Mutating an antibody against a Methanobacterium DUF2188 protein

A single phenylalanine lies among the strands and loops of this site on a DUF2188 domain-containing protein from Methanobacterium. The binder is an antibody Fv. All structures and binding effects here come from computation, not measurement.

Target: MAANIHVITGKKGGWDVKRDGAVKASGHFDTKEEAIEFAEKEGQRYNVEVFIHTEDGKIEKKESFGKNFYPG

Starting antibody: VH: QVQLLESGGKLVKPGGSLRLSCAASGFEFDYFSMIWIRQAPGKGLEWISYISSSGGNIIYADSLMGRFTISRDNAKNSLYLQMNSLRTEDTAVYYCARLIMLVPSEYDYEYSKGHWGQGTLVTVSS VL: DIVMTQSPLSLPVTPGEPASISCRSSQSFDDDDEYSNLEWYLQKPGQSPQLLIYLISKRASGVPDRFSGSGSGTDFTLKISRVEAEDAGVYYCMQRTEDPDTFGGGTKVEIK

Predicted structure:
């Protein structure tokens, strides 16, 4: 199973896109919007879910890209 | 507190059908991927199916040969396993489990806390 | 499918002694993306399995420091530095790197 994707704050500021269980981020961005855009492309590419976190680490939103996706 | 409770296990005859349920509480059910695992009497653990948090991705073990269907209803916090064409080899305790997330966060205890239900026994016998 | 082979099948241990359990995979998990999720579970008598270790070496929430995991390639190890009576049960490794997920055959730890 391909790993899901997380949009989280970076340790040095900014925003990281990181696959679940990865040691290193897949990308680092100055803004949350840039990180989300990258994560959405990756989620589509791998047919996995994207979890968008608040600055304090809670999940605020998930976006689904799996096969036979149904909103809900 | 995170809770998963399986139900629906009972004695059925070969060729029969059975639907298992897994009721979830104490967490955001729709954030977590879920799996079914079974354990035949006196045997080890066997992963049998996976479903993503939205239901958009589903994977089955080849050993099921298309006889089982996993599904979820996020509005009801429930996971299901529809089992058809049952065989004596399907006799097992069936567990549902939520998969952990591996991302570091201040909520690490909540998202990386694994949990399995207590299991429900399915017996397939003439 | 990736076959996970555990040894020993049975491990009698005196309380306070260390224990070591091996898990070997039929394929190497080494790749460039660093996604190698090897998990360890304990099933105590009469209970459902509980997660001990994930990502080869990370302890799950609430798991005591006496449990540690290590390994790479095809060889993985769970160690218990000082076995306690409550550690009795069957230990399983599981790989979640390649579909389908697969479990090892189990190692029964018995307290002598």
């Amino acid at each position: 199973m391909a790993a899901n994707i997380h949009v989280i704050t970076g340790k040095k500021g900014g925003w990281d896109v990181k696959r679940d269980g990865a040691v290193k981020a897949s990308g680092h961005f100055d803004t949350k919007e840039e990180a989300i855009e990258f994560a959405e492309k990756e989620g589509q590419r791998y047919n996995v879910e994207v979890f968008i976190h608040t600055e304090d680490g809670k999940i605020e939103k998930k976006e689904s890209f799996g096969k036979n996706f149904y909103p809900g | 507190q995170v809770q998963l409770l399986e139900s629906g296990g009972k004695l059925v005859k070969p060729g029969g059908s059975l639907r298992l349920s897994c009721a979830a509480s104490g967490f955001e059910f729709d954030y977590f991927s879920m799996i079914w695992i079974r354990q035949a009497p006196g045997k080890g653990l066997e992963w049998i199916s996976y479903i993503s948090s939205s239901g958009g991705n589903i994977i089955y073990a080849d050993s099921l040969m298309g006889r089982f269907t996993i599904s979820r209803d996020n509005a009801k916090n429930s996971l299901y396993l529809q089992m058809n064409s049952l065989r004596t080899e399907d006799t097992a305790v069936y567990y549902c489990a939520r998969l952990i997330m591996l991302v570091p966060s201040e909520y690490d205890y909540e998202y990386s806390k694994g949990h399995w239900g207590q299991g429900t026994l399915v017996t397939v016998s003439s | 499918d990736i076959v996970m082979t555990q040894s020993p099948l049975s491990l009698p241990v005196t309380p306070g002694e260390p224990a070591s359990i091996s898990c070997r995979s039929s394929q190497s998990f080494d790749d460039d993306d660093e996604y190698s999720n090897l998990e360890w579970y304990l099933q105590k008598p009469g209970q459902s399995p509980q997660l001990l270790i994930y990502l080869i070496s990370k302890r799950a929430s609430g798991v005591p420091d006496r449990f540690s995991g290590s390994g790479s390639g095809t060889d993985f190890t769970l160690k218990i530095s000082r076995v306690e009576a409550e550690d009795a049960g069957v230990y399983y490794c599981m790989q979640r790197t390649e579909d389908p997920d697969t479990f090892g055959g189990g190692t029964k730890v018995e307290i002598k």

H: and L: mark the antibody's heavy and light chains, each numbered sequentially, and unprefixed residues belong to the target. Each mutant is made from, and compared with, the current lead, initially the starting antibody.

What does H:Glu106→Asp do in CDR-H3? Result: it is expected to hurt. The glutamate only grazes Asp56, and the shorter aspartate makes no lasting contact. H:Pro104 gains contact with Lys18, but H:Leu102 loses its backbone hydrogen bond to Asp20, so the cost may be indirect.

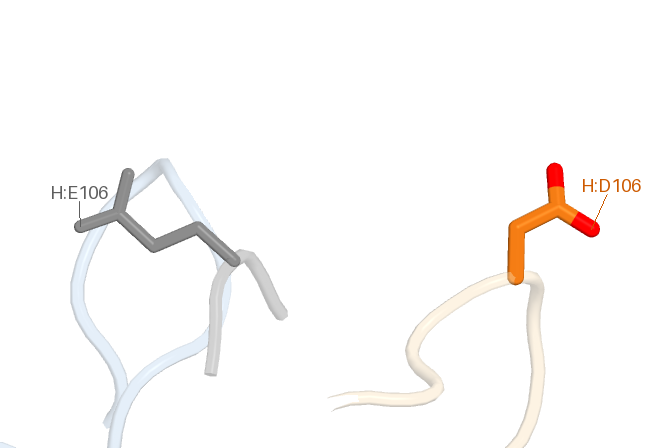
H:Glu106→Asp, with no target residue near enough to draw; close-ups show old side chains gray, new ones orange and target residues blue. These views use one predicted model apiece and draw its polar contacts as dashes; the description keeps to bonds found in a majority of the models.

How does H:Leu102→Gln, in the same loop, fare? Result: the mutant is a poorer predicted binder. Leucine rests against Asp20 and Gly21 and makes that backbone bond, while glutamine keeps only contact with Asp20. A nonpolar side chain may suit this turn better.

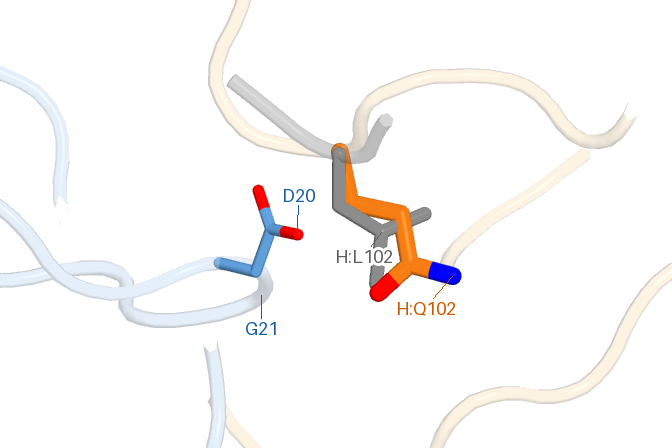
H:Leu102→Gln beside Asp20 and Gly21.

What follows from H:Ser54→Met in CDR-H2? Result: it is predicted to weaken binding. Serine hydrogen-bonds to Glu49 through both side chain and backbone. Methionine merely leans on Glu49 and Ser64, and H:Asp30 loses its backbone bond to Lys62. New CDR-H3 contacts with Asp20 and Asp56 apparently cannot compensate.

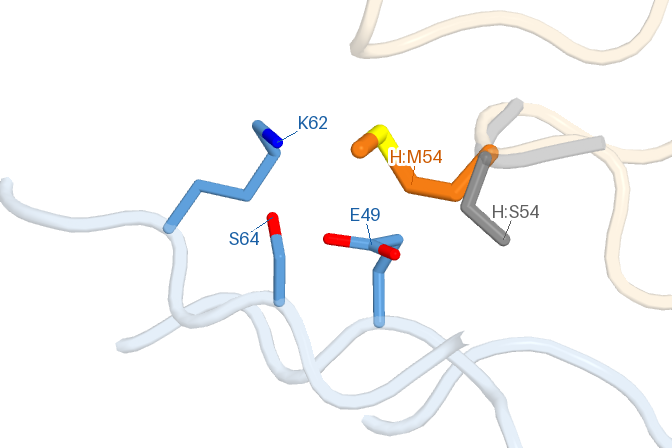
H:Ser54→Met with Glu49, Lys62 and Ser64.

What about H:Ser52→Ile + L:Asp99→Ser, in CDR-H2 and CDR-L3? Result: the pair is expected to help and becomes the current lead. H:Ser52 hardly reaches Glu49, whereas the larger isoleucine settles against Asn4. Position L:99 gives up a faint touch of Met1. The antibody shifts, bringing H:Val103 against Asp20 and costing H:Ser54 its side-chain bond to Glu49. This mutant alone cannot divide the credit.

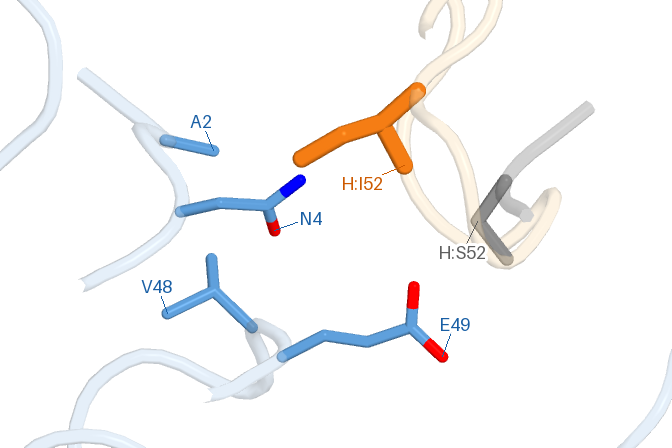
H:Ser52→Ile with Ala2, Asn4, Val48 and Glu49.

How do H:Gly55→Lys + L:Asp33→Gln, in CDR-H2 and CDR-L1, compare? Result: they are predicted to weaken binding greatly, and the complex cannot be modelled reliably. In the lead, H:Gly55 skims Phe69 and L:Asp33 forms a backbone-to-backbone hydrogen bond with Val23. Lysine might crowd the turn, but either mutation could be responsible.

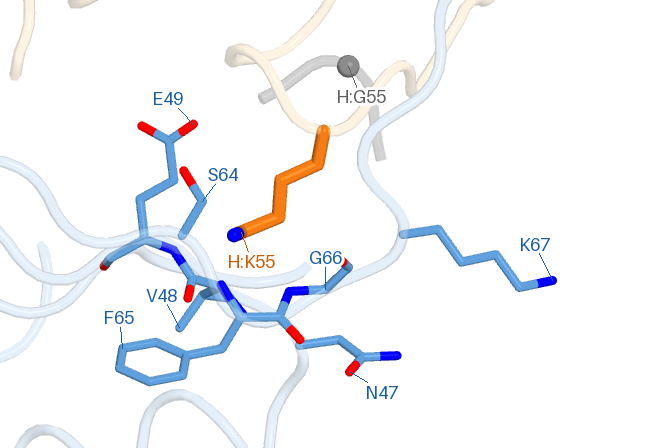
H:Gly55→Lys near Asn47, Glu49 and Ser64 through Lys67.

What happens with H:Tyr107→Phe + H:Tyr111→Gly in CDR-H3? Result: this is a far poorer predicted binder, with no dependable placement. H:Tyr107 has only glancing contacts, including Ile8 and Gly57, while H:Tyr111 lies against Lys58 and Ile59 and hydrogen-bonds to the Ile59 backbone. Removing that whole side chain is the likelier cause, though it is not tested alone.

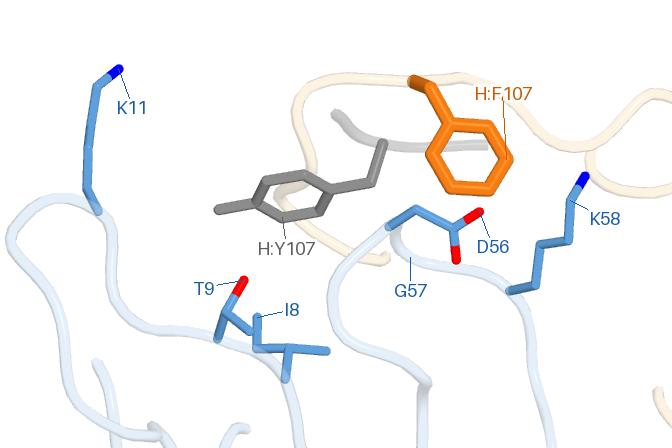
H:Tyr107→Phe with Ile8, Thr9, Lys11 and Asp56 through Lys58.

What does the reversal H:Ile52→Ser do? Result: it is expected to hurt. Contact with Asn4 gives way to a slight touch of Glu49, and the antibody shifts. Hydrogen bonds to Glu49, Gly21 and Thr9 appear, but the H:Asp30 salt bridge to Lys62, the H:Ser53 bond to Asn4 and the H:Val103 contact with Asp20 disappear. Isoleucine thus contributes in its own right, probably by setting how the antibody sits.

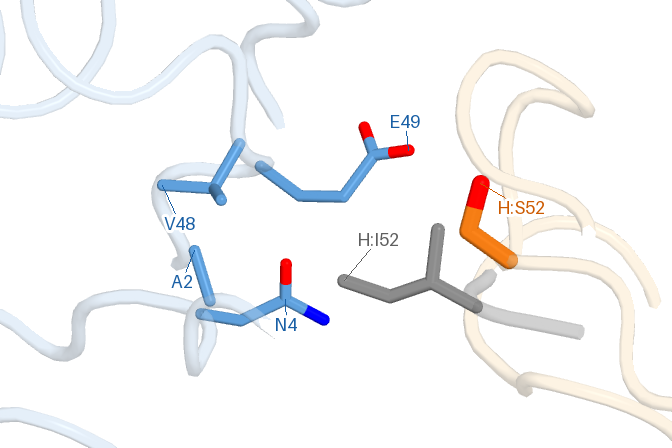
H:Ile52→Ser with Ala2, Asn4, Val48 and Glu49.

How does H:Gly55→Ser + H:Asp108→Thr, in CDR-H2 and CDR-H3, turn out? Result: predicted binding is much weaker, and the arrangement becomes uncertain. The original residues only brush the target, the glycine at Phe69 and the aspartate at Gly57 and Lys58, so contacts explain little. The turn may need glycine's backbone freedom, although neither H:Gly55 replacement comes alone.

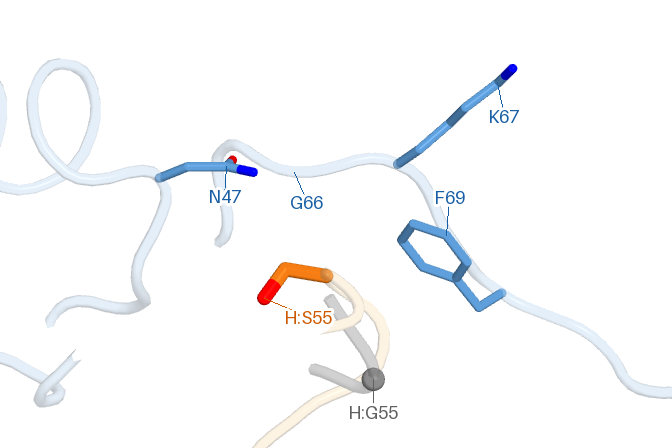
H:Gly55→Ser near Asn47, Gly66, Lys67 and Phe69.

What is the effect of H:Asp30→Phe in CDR-H1? Result: it is expected to hurt badly, leaving no trustworthy model of the complex. Aspartate holds Lys62 with a salt bridge and a backbone hydrogen bond. Phenylalanine adds bulk and cannot pair with the charge, which plausibly explains the loss.

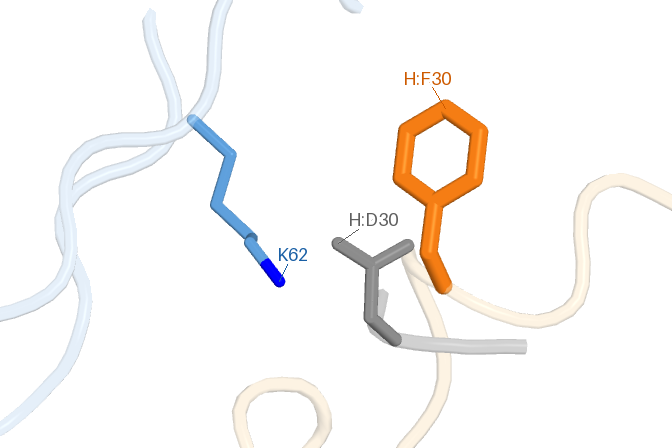
H:Asp30→Phe beside Lys62.

And H:Ile52→Leu + H:Asp108→Tyr? Result: the mutant is a much poorer predicted binder, with no clear docking. Leucine branches farther from the backbone than isoleucine and may fit differently against Asn4. Tyrosine puts a large ring where aspartate skirts Gly57 and Lys58. Either could be at fault.

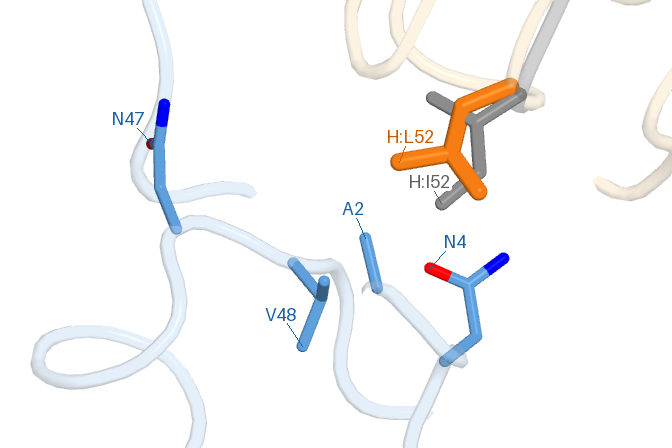
H:Ile52→Leu with Ala2, Asn4, Asn47 and Val48.

How does H:Leu102→Gln + H:Asp108→Tyr fare? Result: it is predicted to weaken binding. This time glutamine keeps leucine's bond to Asp20 and contact with Gly21, and tyrosine reaches Gly57. L:Asp33 gains contact with Lys24, but L:Tyr35 loses its backbone bond to Gly21 and its contact with Ala22. Since H:Tyr108 can be accommodated here, H:Leu52 looks the likelier problem in the previous mutant.

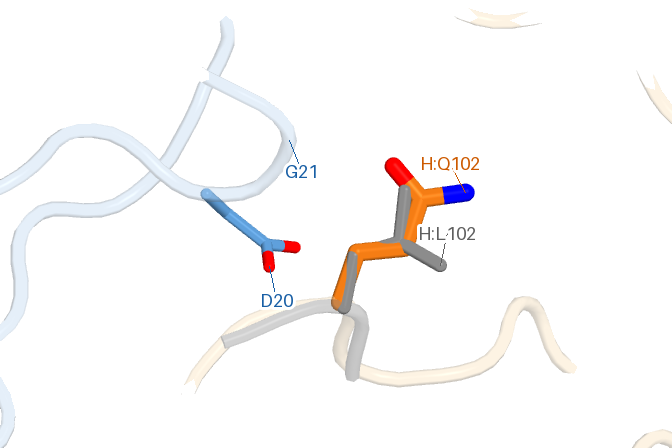
H:Leu102→Gln beside Asp20 and Gly21.

What does H:Tyr107→Thr do? Result: it is expected to hurt severely. Tyrosine lightly touches Ile8, Thr9, Lys11, Asp56 and Gly57. Threonine holds none of them steadily, and H:Val103 leaves Asp20. Such faint contacts hardly explain so large a loss, so the ring may also support the loop's shape.

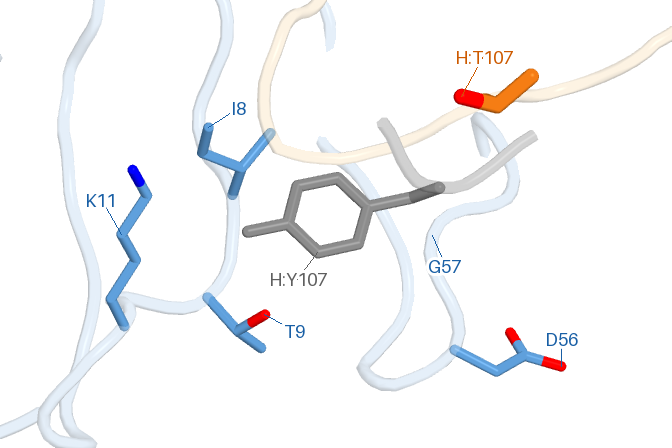
H:Tyr107→Thr with Ile8, Thr9, Lys11, Asp56 and Gly57.

What comes of H:Ile52→Lys + H:Glu106→Arg? Result: predicted binding weakens sharply, and no convincing complex emerges. Lysine replaces the compact nonpolar group against Asn4, and arginine reverses the charge of a residue with no stable target contact. Both add positive charge facing a lysine-rich target, but their effects cannot be separated.

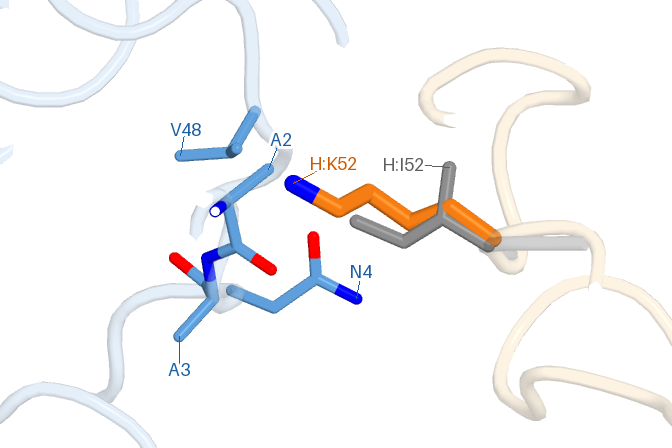
H:Ile52→Lys with Ala2, Ala3, Asn4 and Val48.

How about H:Gly56→Asn + H:Leu102→Pro, in CDR-H2 and CDR-H3? Result: this is a far poorer predicted binder whose position on the target is unresolved. H:Gly56 only skims Phe69, while H:Leu102 touches Gly21 and bonds to Asp20 through its backbone. Proline restricts the backbone and lacks an amide hydrogen, so it could disrupt that bond.

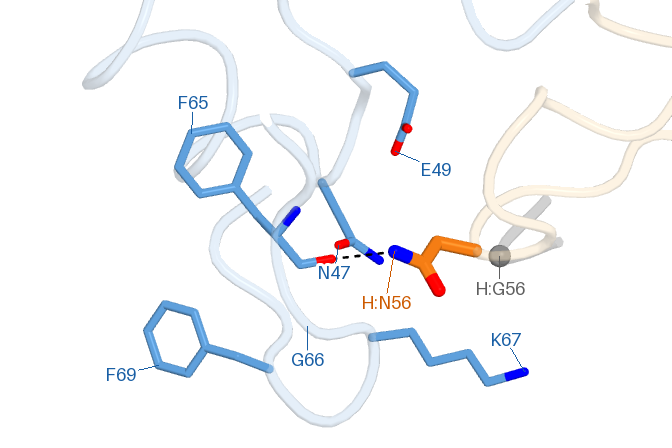
H:Gly56→Asn near Asn47, Glu49 and Phe69.

What does H:Gly56→Asn do alone? Result: it is predicted to strengthen binding and becomes the current lead. Where glycine offers almost nothing, asparagine hydrogen-bonds to both the backbone and side chain of Asn47, as suits an amide that can donate and accept. That apparently outweighs H:Tyr111 losing contact with Lys58, and it points to proline as the previous mutant's problem.

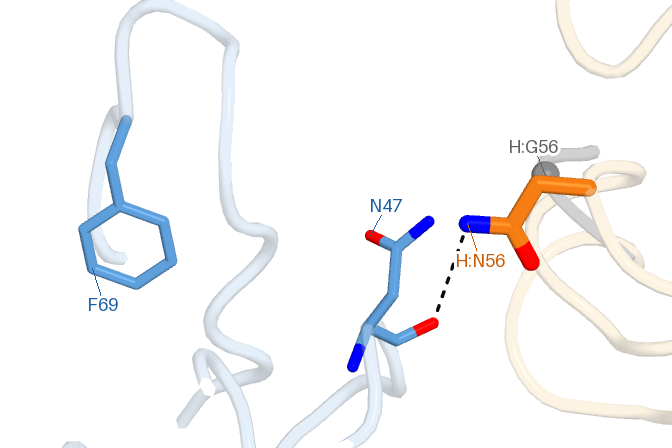
H:Gly56→Asn with Asn47 and Phe69.

What does the reversal L:Ser99→Asp do? Result: predicted binding is about the same, and the lead keeps serine. Both residues just graze Met1. This supports H:Ile52 as the source of the earlier paired gain.

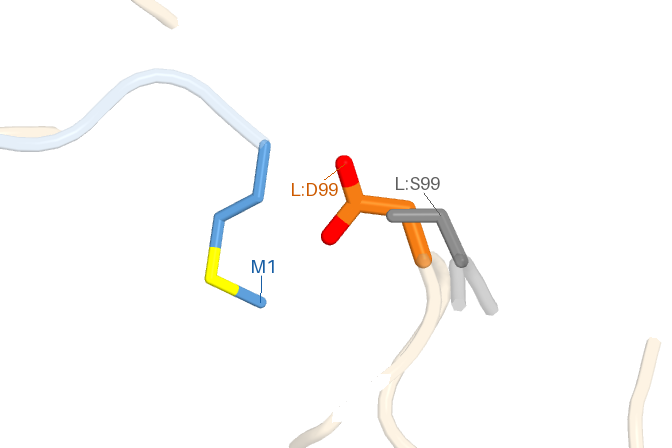
L:Ser99→Asp beside Met1.

How does H:Leu102→Ile + L:Tyr35→Phe, in CDR-H3 and CDR-L1, compare? Result: it is expected to hurt greatly. Isoleucine still touches Gly21 but loses the Asp20 bond. Tyrosine covers Gly21, Ala22 and Val23 and bonds backbone to backbone with Gly21, whereas phenylalanine retains only Val23. The antibody shifts, gaining contacts at Ala2 and Val48 but breaking the bonds from H:Asn56 to Asn47 and L:Asp33 to Val23. Together, two conservative mutations seem enough to unseat it.

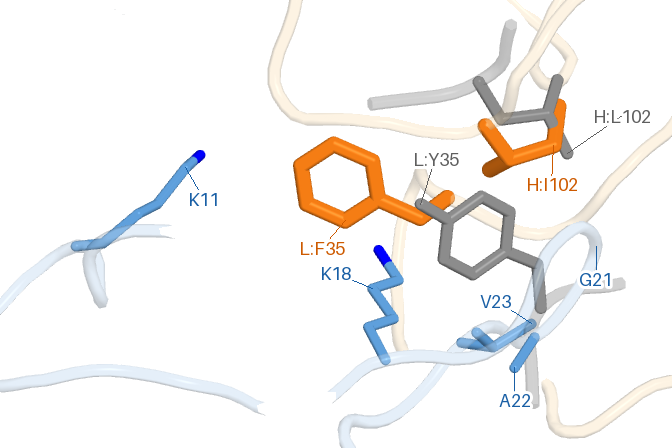
L:Tyr35→Phe + H:Leu102→Ile with Lys18, Gly21, Ala22 and Val23.

What happens with L:Asp33→Val + L:Tyr35→Leu in CDR-L1? Result: the pair is predicted to weaken binding substantially. Neither new residue holds the target, so the backbone bonds to Val23 and Gly21 and the ring's contacts all vanish. H:Tyr50 engages Ala2, and H:Asn56 trades its side-chain bonds to Asn47 for one from its backbone. The original side chains probably position CDR-L1 for backbone pairing.

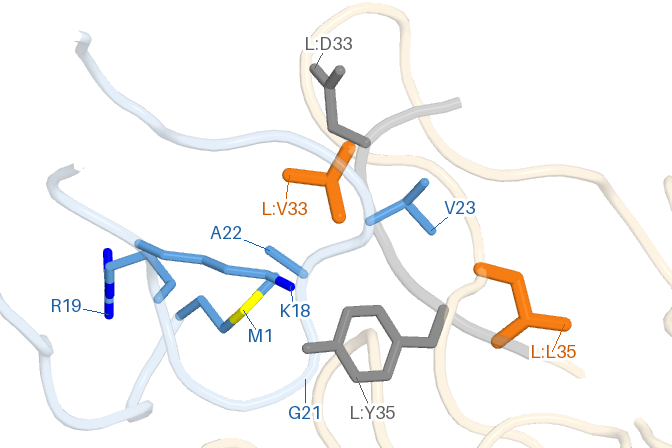
L:Tyr35→Leu + L:Asp33→Val with Gly21, Ala22 and Val23.

The best design carries H:Ser52→Ile + H:Gly56→Asn + L:Asp99→Ser. It is a far better predicted binder than the start, with moderate confidence in its modelled interface.

Final antibody: VH: QVQLLESGGKLVKPGGSLRLSCAASGFEFDYFSMIWIRQAPGKGLEWISYIISSGNNIIYADSLMGRFTISRDNAKNSLYLQMNSLRTEDTAVYYCARLIMLVPSEYDYEYSKGHWGQGTLVTVSS VL: DIVMTQSPLSLPVTPGEPASISCRSSQSFDDDDEYSNLEWYLQKPGQSPQLLIYLISKRASGVPDRFSGSGSGTDFTLKISRVEAEDAGVYYCMQRTESPDTFGGGTKVEIK

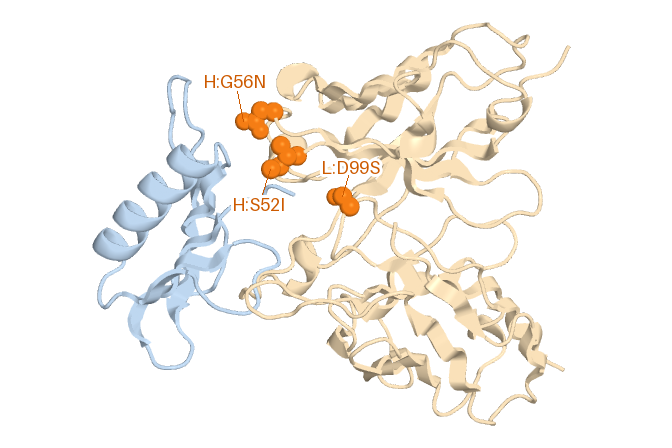
The final complex, target pale blue and antibody pale orange, with side chains that differ from the start as orange spheres.

For this target, the predictions favor isoleucine at H:52 against Asn4, asparagine at H:56 for Asn47, a small polar residue at H:54 beside Glu49, and an acid at H:30 for Lys62. Along the loop from Asp20 to Val23, they favor H:Leu102, L:Asp33 and L:Tyr35, all making backbone hydrogen bonds. They also favor keeping tyrosine at H:107 and, less certainly, H:111. H:Tyr31 and H:Met101 cover the nonpolar patch of Phe51 and Ile59, and H:Val103 meets His6, though none of these three is varied. L:99 accepts serine or aspartate.

The predictions argue against bulky nonpolar replacements at H:30 and H:54, glutamine or proline at H:102, and shortening H:Glu106 or H:Tyr107. On the weaker evidence of paired mutations, they also discourage replacing H:Gly55, putting leucine or lysine at H:52, and disturbing the two CDR-L1 contacts.